# Nanobody variants against a DUF3617 family protein from Sphingomonadales

Target sequence: MTHWIALPIALLALLAVPGHTQNPQPGAMPALATVEPGQWFLKSRTSASGNRSVCVQDVRALLQVVHGTAACNRFVIANSARETTVHYTCPGSGHGRTTIKVETARLIQIESQGIVKQEPFAVEFEARRTGECKVAARAALR

Starting nanobody, numbered sequentially along the chain: EVQLVESGGGVVQPGGSLRLSCVASRIIVRLTAMAWYRQTPGNQRDWLATIFRDGDTYYADSVKGRFTVSRDNAKNTVYLQMNSLRPEDTALYYCRDVFSDYWGQGTLVTVSS

Predicted structure:
């Protein structure tokens, strides 16, 4: 009288196997999705004179710190929940390979190397979010 | 103080080969990016080749396929193998530590018949 109802519940427990998570979509960077925009201090691991403070509105800009705002094409070559490696090319301005390792939403490690304007570069930063960008504070004063 | 000492320059005929050496002190070549440059009189130094910390190598188009950068970590030395040399390769050749921006004194390469 009641045996037909019990079968569906047992099958639903088998459907709770989340190990069938699809591979990340090509070009997806889930590690960067956890990183907060804002003002960031980039501490050079190789030279104290290399330290930078930058306003980061789009966290993907951290992939090409040396090339800055140049129009570059990006190719994800390794990707995980906490780390991404990207090759990027900037027509007329060179190319680079950047690895970002995300420790927290406000603390990352950046390693980047390549060629800018026919010169080699190699940078290694510990980057920390220090607050909101000054542009946001300046706009509030209007 | 970082010292970089280039050697292996000399006179060679067109089509010949030379190997330049850069011996470093007070830095560890495996822990930095090392580059080769050359300079002709009245001109800026031209970048030629770089070996990065991870062993990746990059070359200027003018030397790609003819020059090879390498290193020997046990000797703390970086090399530039130069093949198929041309008269336009005549220059003073420098090595550089990219991170610290220290330069060697240079070694002269002359390619002439």

Every structure and outcome here is a computational prediction, not the result of an assay.

## The CDR3 edge and the CDR2 face

With p.Ser100Asn, the complex is predicted to stay about as stable as before. Binder Ser100, in CDR3, has no steady contact with the target, and the longer Asn only grazes target Thr46. The starting design remains the best so far.

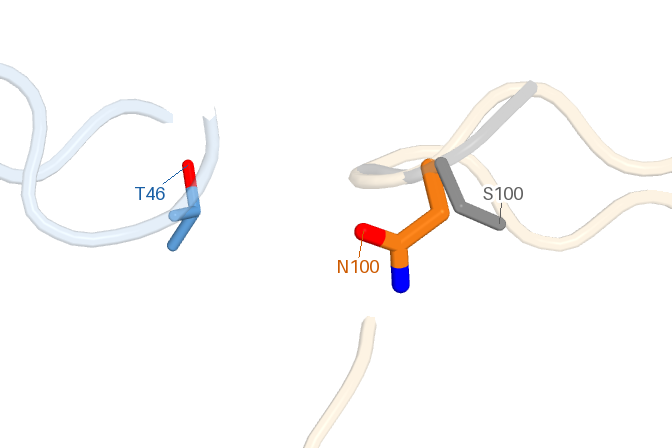
The p.Ser100Asn change beside target Thr46, with the old side chain gray, the new one orange and the target blue. Dashes in these pictures mark polar contacts in a single prediction; the text counts only contacts that most of the models share.

The predicted affinity conferred by p.Arg53Gln/p.Tyr58Arg/p.Val98Ile trails far behind that of the starting design. In the original CDR2, Arg53 forms a salt bridge with target Glu124, and Tyr58 rests against target His95, Gly114 and Ile115. CDR3 Val98 lies on target Pro120. The variant has no reliable docked arrangement and is dropped. Losing the salt bridge could matter, but the three changes cannot be separated.

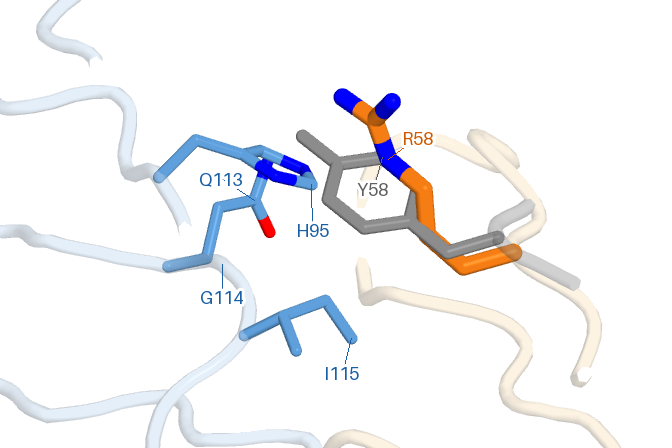
The p.Tyr58Arg change with target His95, Gln113, Gly114 and Ile115.

The p.Phe52Met/p.Asp54Gly/p.Tyr58Lys variant's modelled grip on the target is much looser than before. All three changes fall in CDR2. They replace the Phe52 ring that covers target Gln113, Gly114 and Ala122, remove Asp54's salt bridge to target Arg97 and hydrogen bond to Gln113, and put a positive charge at 58. Where this binder would sit is uncertain, so no single loss can be blamed, and the starting design stays.

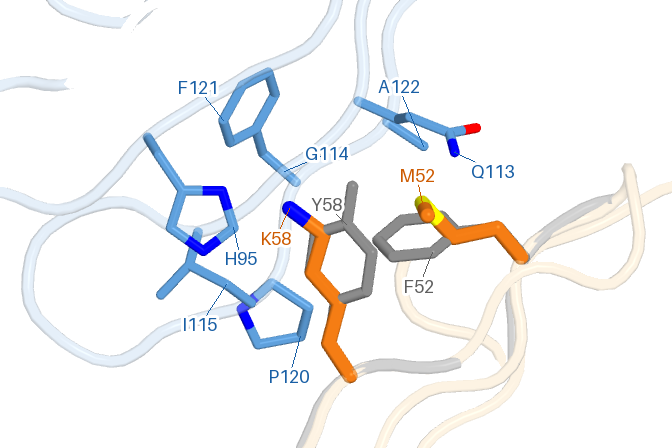
The p.Phe52Met and p.Tyr58Lys changes, laid onto the earlier pose, with target His95, Gln113, Gly114, Ile115 and Ala122.

## Binder position 58 and target His95

Predicted binding after p.Tyr58Asp is stronger. Where the tyrosine packed against target His95, Gly114 and Ile115, the short aspartate hydrogen-bonds to His95 and still leans on Ile115. Binder Phe52 loses its contact with target Ala122. A polar partner for the histidine appears to be worth more than broad aromatic packing here. This variant becomes the best design so far.

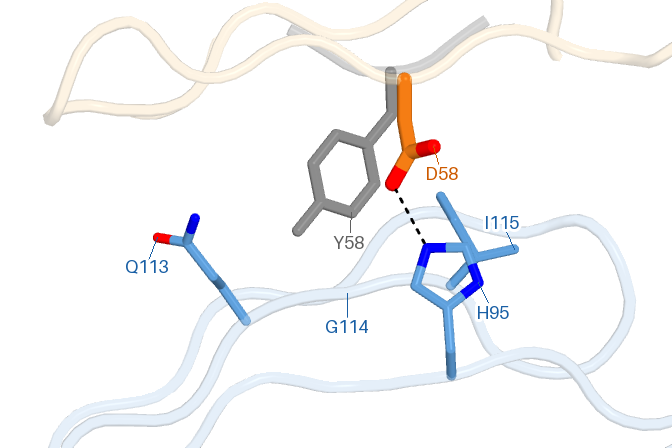
The p.Tyr58Asp change with target His95, Gln113, Gly114 and Ile115.

Owing to p.Asp58Asn, the modelled complex weakens. Asn keeps both the hydrogen bond to target His95 and the packing on Ile115, and binder Phe52 even regains target Ala122, so the contacts do not explain the decline. The two side chains are nearly the same shape, which points to the negative charge, plausibly useful on a strand carrying target His95 and Arg97. Asp58 stays.

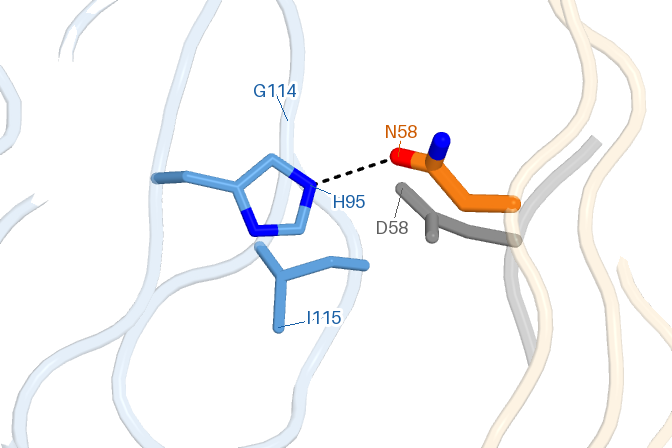
The p.Asp58Asn change with target His95, Gly114 and Ile115.

## Binder position 53 and target Glu124

The computed affinity conferred by p.Arg53Tyr falls far short of that of the best design so far. Tyrosine cannot replace arginine's salt bridge to target Glu124. The binder docks differently, with Tyr53 against target Gln57, Cys133 and Lys134, which suggests that the charge pair helps hold CDR2 at its original site. The change is discarded.

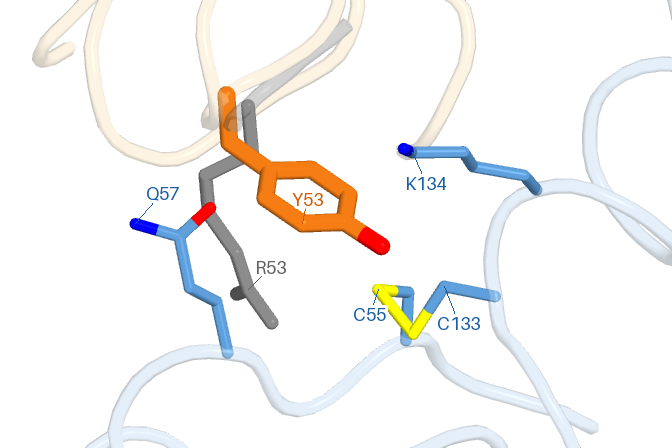
The p.Arg53Tyr change near target Cys55, Gln57, Cys133 and Lys134, with the old binder laid onto the new pose.

The p.Arg53Lys variant's grip is predicted to be tighter than before. Lysine keeps the positive charge and the salt bridge to target Glu124. Its smaller charged tip may fit this spot more easily, though the contacts do not distinguish it from arginine. The best design so far now carries Lys53 and Asp58.

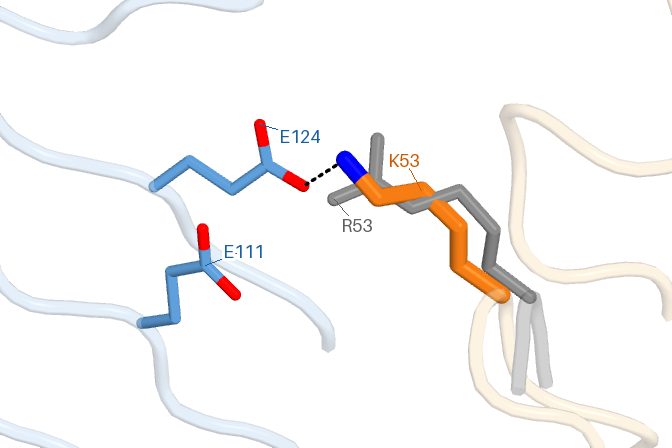
The p.Arg53Lys change with target Glu111 and Glu124.

## Around target Gln113, Gly114 and Pro120

Modelled binding after p.Thr50Arg/p.Phe52Gln/p.Asp56Ser is much weaker. Before these CDR2 changes, Thr50 sits on target Pro120, Phe52 covers target Gln113 and Gly114, and Asp56 pairs with target Arg97. Afterwards, no dependable binding position emerges. A long, charged arginine may crowd the proline, but the ring and the acid disappear at the same time, leaving the cause open. None of these changes is kept.

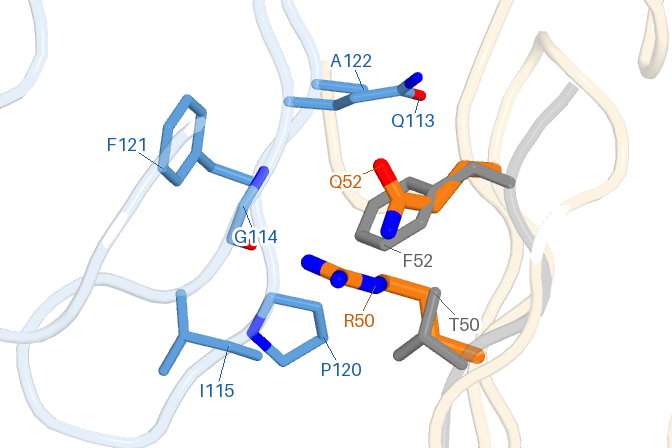
The p.Phe52Gln and p.Thr50Arg changes with target Gln113, Gly114, Ile115 and Pro120.

With p.Phe52Tyr/p.Asp54Asn/p.Phe99Ser, the predicted complex strengthens. Tyr52 preserves the ring packing on target Gln113 and Gly114 and adds a hydrogen bond to the Gly114 backbone, which is easy to reach because glycine has no side chain. Asn54 keeps the hydrogen bond to Gln113 but gives up the salt bridge to target Arg97. In CDR3, Ser99 still touches target Thr46 but lacks phenylalanine's reach to Ala122.

Elsewhere, binder Val98 gains packing on target Phe121, while the salt bridges from binder Asp56 to target Arg97 and from binder Arg96 to target Glu119 disappear. Those charge pairs thus seem dispensable in this setting. The backbone hydrogen bond is an appealing explanation for the gain, but no variant isolates it. All three changes enter the best design so far.

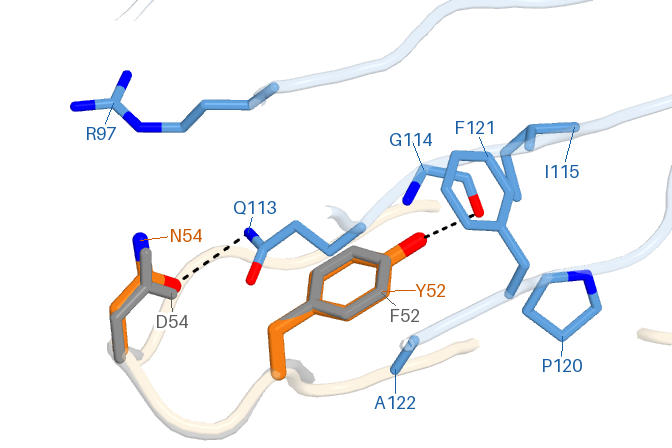
The p.Phe52Tyr and p.Asp54Asn changes with target Arg97, Gln113 and Gly114.

The expected affinity conferred by p.Ala35Arg/p.Tyr52His/p.Arg96Lys is far below that of the best design so far. CDR1 Ala35 only brushes target Pro120, and CDR3 Arg96 lightly touches target Glu119 and Pro120, whereas Tyr52 packs and hydrogen-bonds at Gly114. The variant cannot be placed on the target with confidence and is set aside. Arginine may be too bulky at 35, or histidine too short to mimic tyrosine, and the change at 96 may also contribute.

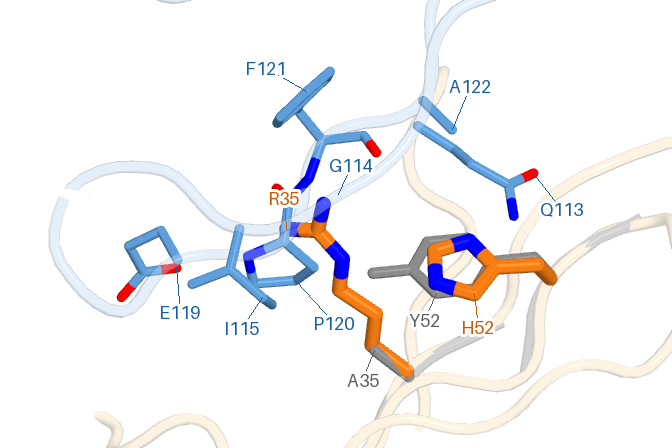
The p.Tyr52His and p.Ala35Arg changes, laid onto the earlier pose, with target Gln113, Gly114, Glu119 and Pro120.

## The CDR2 flank and the interface rim

The p.Thr57Leu variant's computed grip is about as tight as before. Although this CDR2 position lies between two contacting residues, neither threonine nor leucine steadily touches the target, so the added hydrophobic surface apparently has nothing to pack against. Thr57 stays.

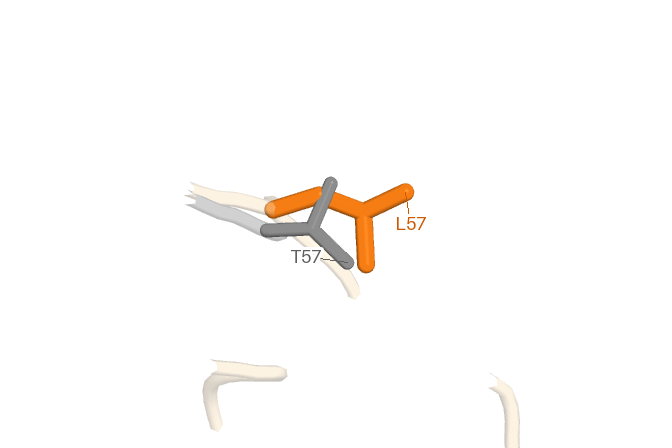
The p.Thr57Leu change, with no target residue close enough to be drawn.

Binding after p.Asp56Pro is predicted to be weaker. In the best design so far, binder Asp56 hydrogen-bonds to target Gln113. Proline barely reaches that residue, and binder Asn54 loses its own hydrogen bond to it too. Proline lacks a polar side chain and restricts the backbone, so it may disturb the CDR2 turn as well as remove a bond. Asp56 is retained.

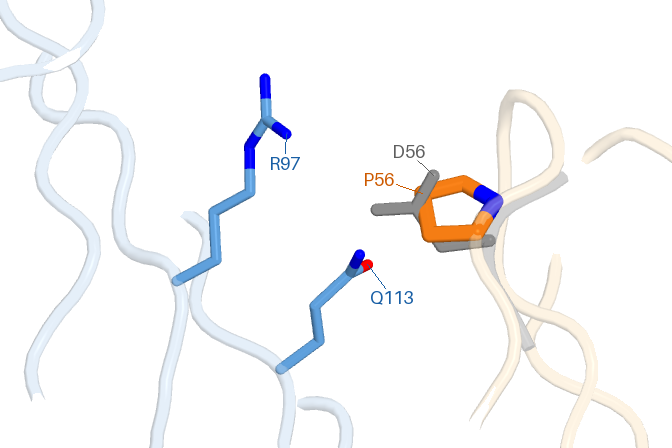
The p.Asp56Pro change with target Arg97 and Gln113.

After p.Thr32Leu/p.Ser100Asn/p.Asp101Asn, the modelled complex holds together about as before. Binder positions 32 in CDR1 and 101 in CDR3 make no lasting target contact with either side chain, and position 100 again only skims target Thr46. These sites seem peripheral, and the changes are not carried forward.

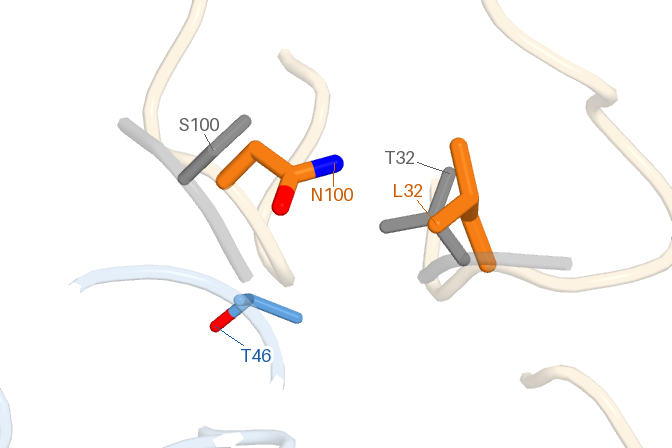
The p.Ser100Asn and p.Thr32Leu changes, with target Thr46.

## Near target Glu119 and Glu124

The predicted affinity conferred by p.Arg96Leu lags far behind that of the best design so far. Binder Arg96 makes only glancing contact with target Glu119 and Pro120, and leucine makes no steady contact. So small a difference does not account for so large a drop. The arginine may offer longer-range attraction to Glu119 or support the shape of CDR3. Arg96 stays.

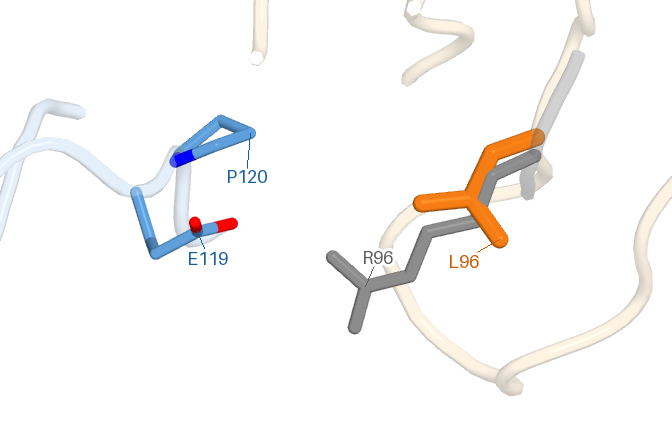
The p.Arg96Leu change with target Glu119 and Pro120.

The p.Tyr52Phe/p.Lys53Met/p.Asp56Thr variant's expected grip is much looser than before. Phe52 still packs on target Gln113 and Gly114 but has no hydroxyl for the backbone hydrogen bond. Uncharged Met53 merely grazes target Glu124, losing the salt bridge, while Thr56 preserves the hydrogen bond to Gln113. The result fits a need for positive charge at 53, though the changes are not tested separately. The variant is dropped.

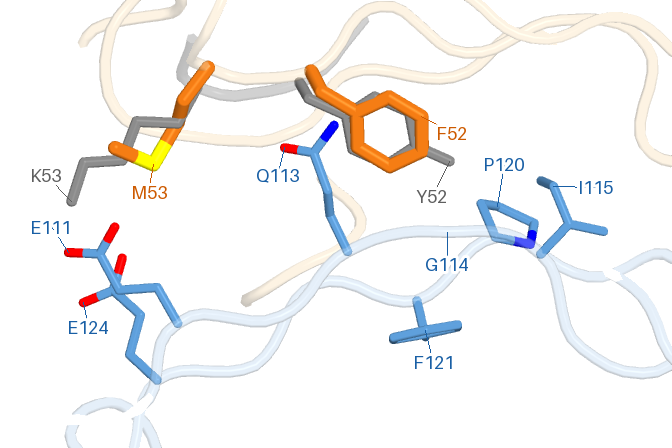
The p.Tyr52Phe and p.Lys53Met changes with target Gln113, Gly114 and Glu124.

## The whole interface

The best design overall carries p.Phe52Tyr/p.Arg53Lys/p.Asp54Asn/p.Tyr58Asp/p.Phe99Ser. It is predicted to bind far better than the starting nanobody, with a confidently modelled interface.

Final sequence: EVQLVESGGGVVQPGGSLRLSCVASRIIVRLTAMAWYRQTPGNQRDWLATIYKNGDTDYADSVKGRFTVSRDNAKNTVYLQMNSLRPEDTALYYCRDVSSDYWGQGTLVTVSS

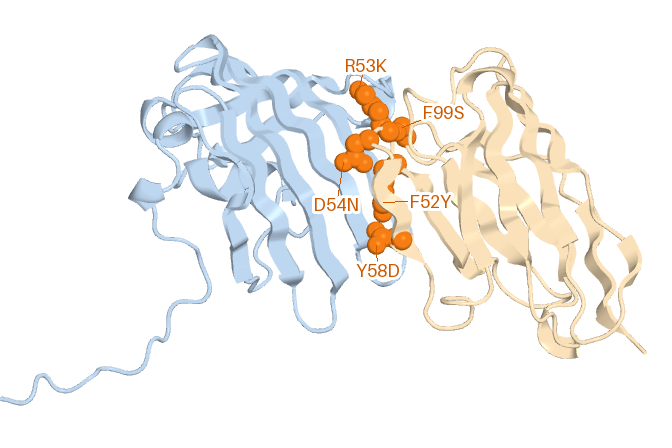
The final complex, with the target pale blue, the binder pale orange and the side chains that differ from the start as orange spheres.

The predictions favor a CDR2 matched to the target's exposed strands. Binder position 53 suits a positive charge facing target Glu124, with Lys ahead of Arg. Position 58 suits a short acid beside target His95 and Ile115, with Asp ahead of both Tyr and Asn. An aromatic ring at 52 covers target Gln113 and Gly114, and Tyr can also bond to the backbone there. Small polar residues at 54 and 56 supply hydrogen bonds to Gln113.

Around target Pro120, the favored design keeps framework Tyr37 and Trp47, CDR2 Thr50 and CDR3 Val98. Tyr37 also hydrogen-bonds to target Glu119, Trp47 and Val98 reach target Ile115 and Phe121 respectively, and Ser99 rests on target Thr46. Binder Arg96 is worth keeping despite its light contact.

The predictions argue against an uncharged residue at 53, proline at 56 and leucine at 96. Long positive side chains at 35, 50 or 58 are also suspect, though they appear only alongside other changes. The changes tried at 32, 57, 100 and 101 make little predicted difference.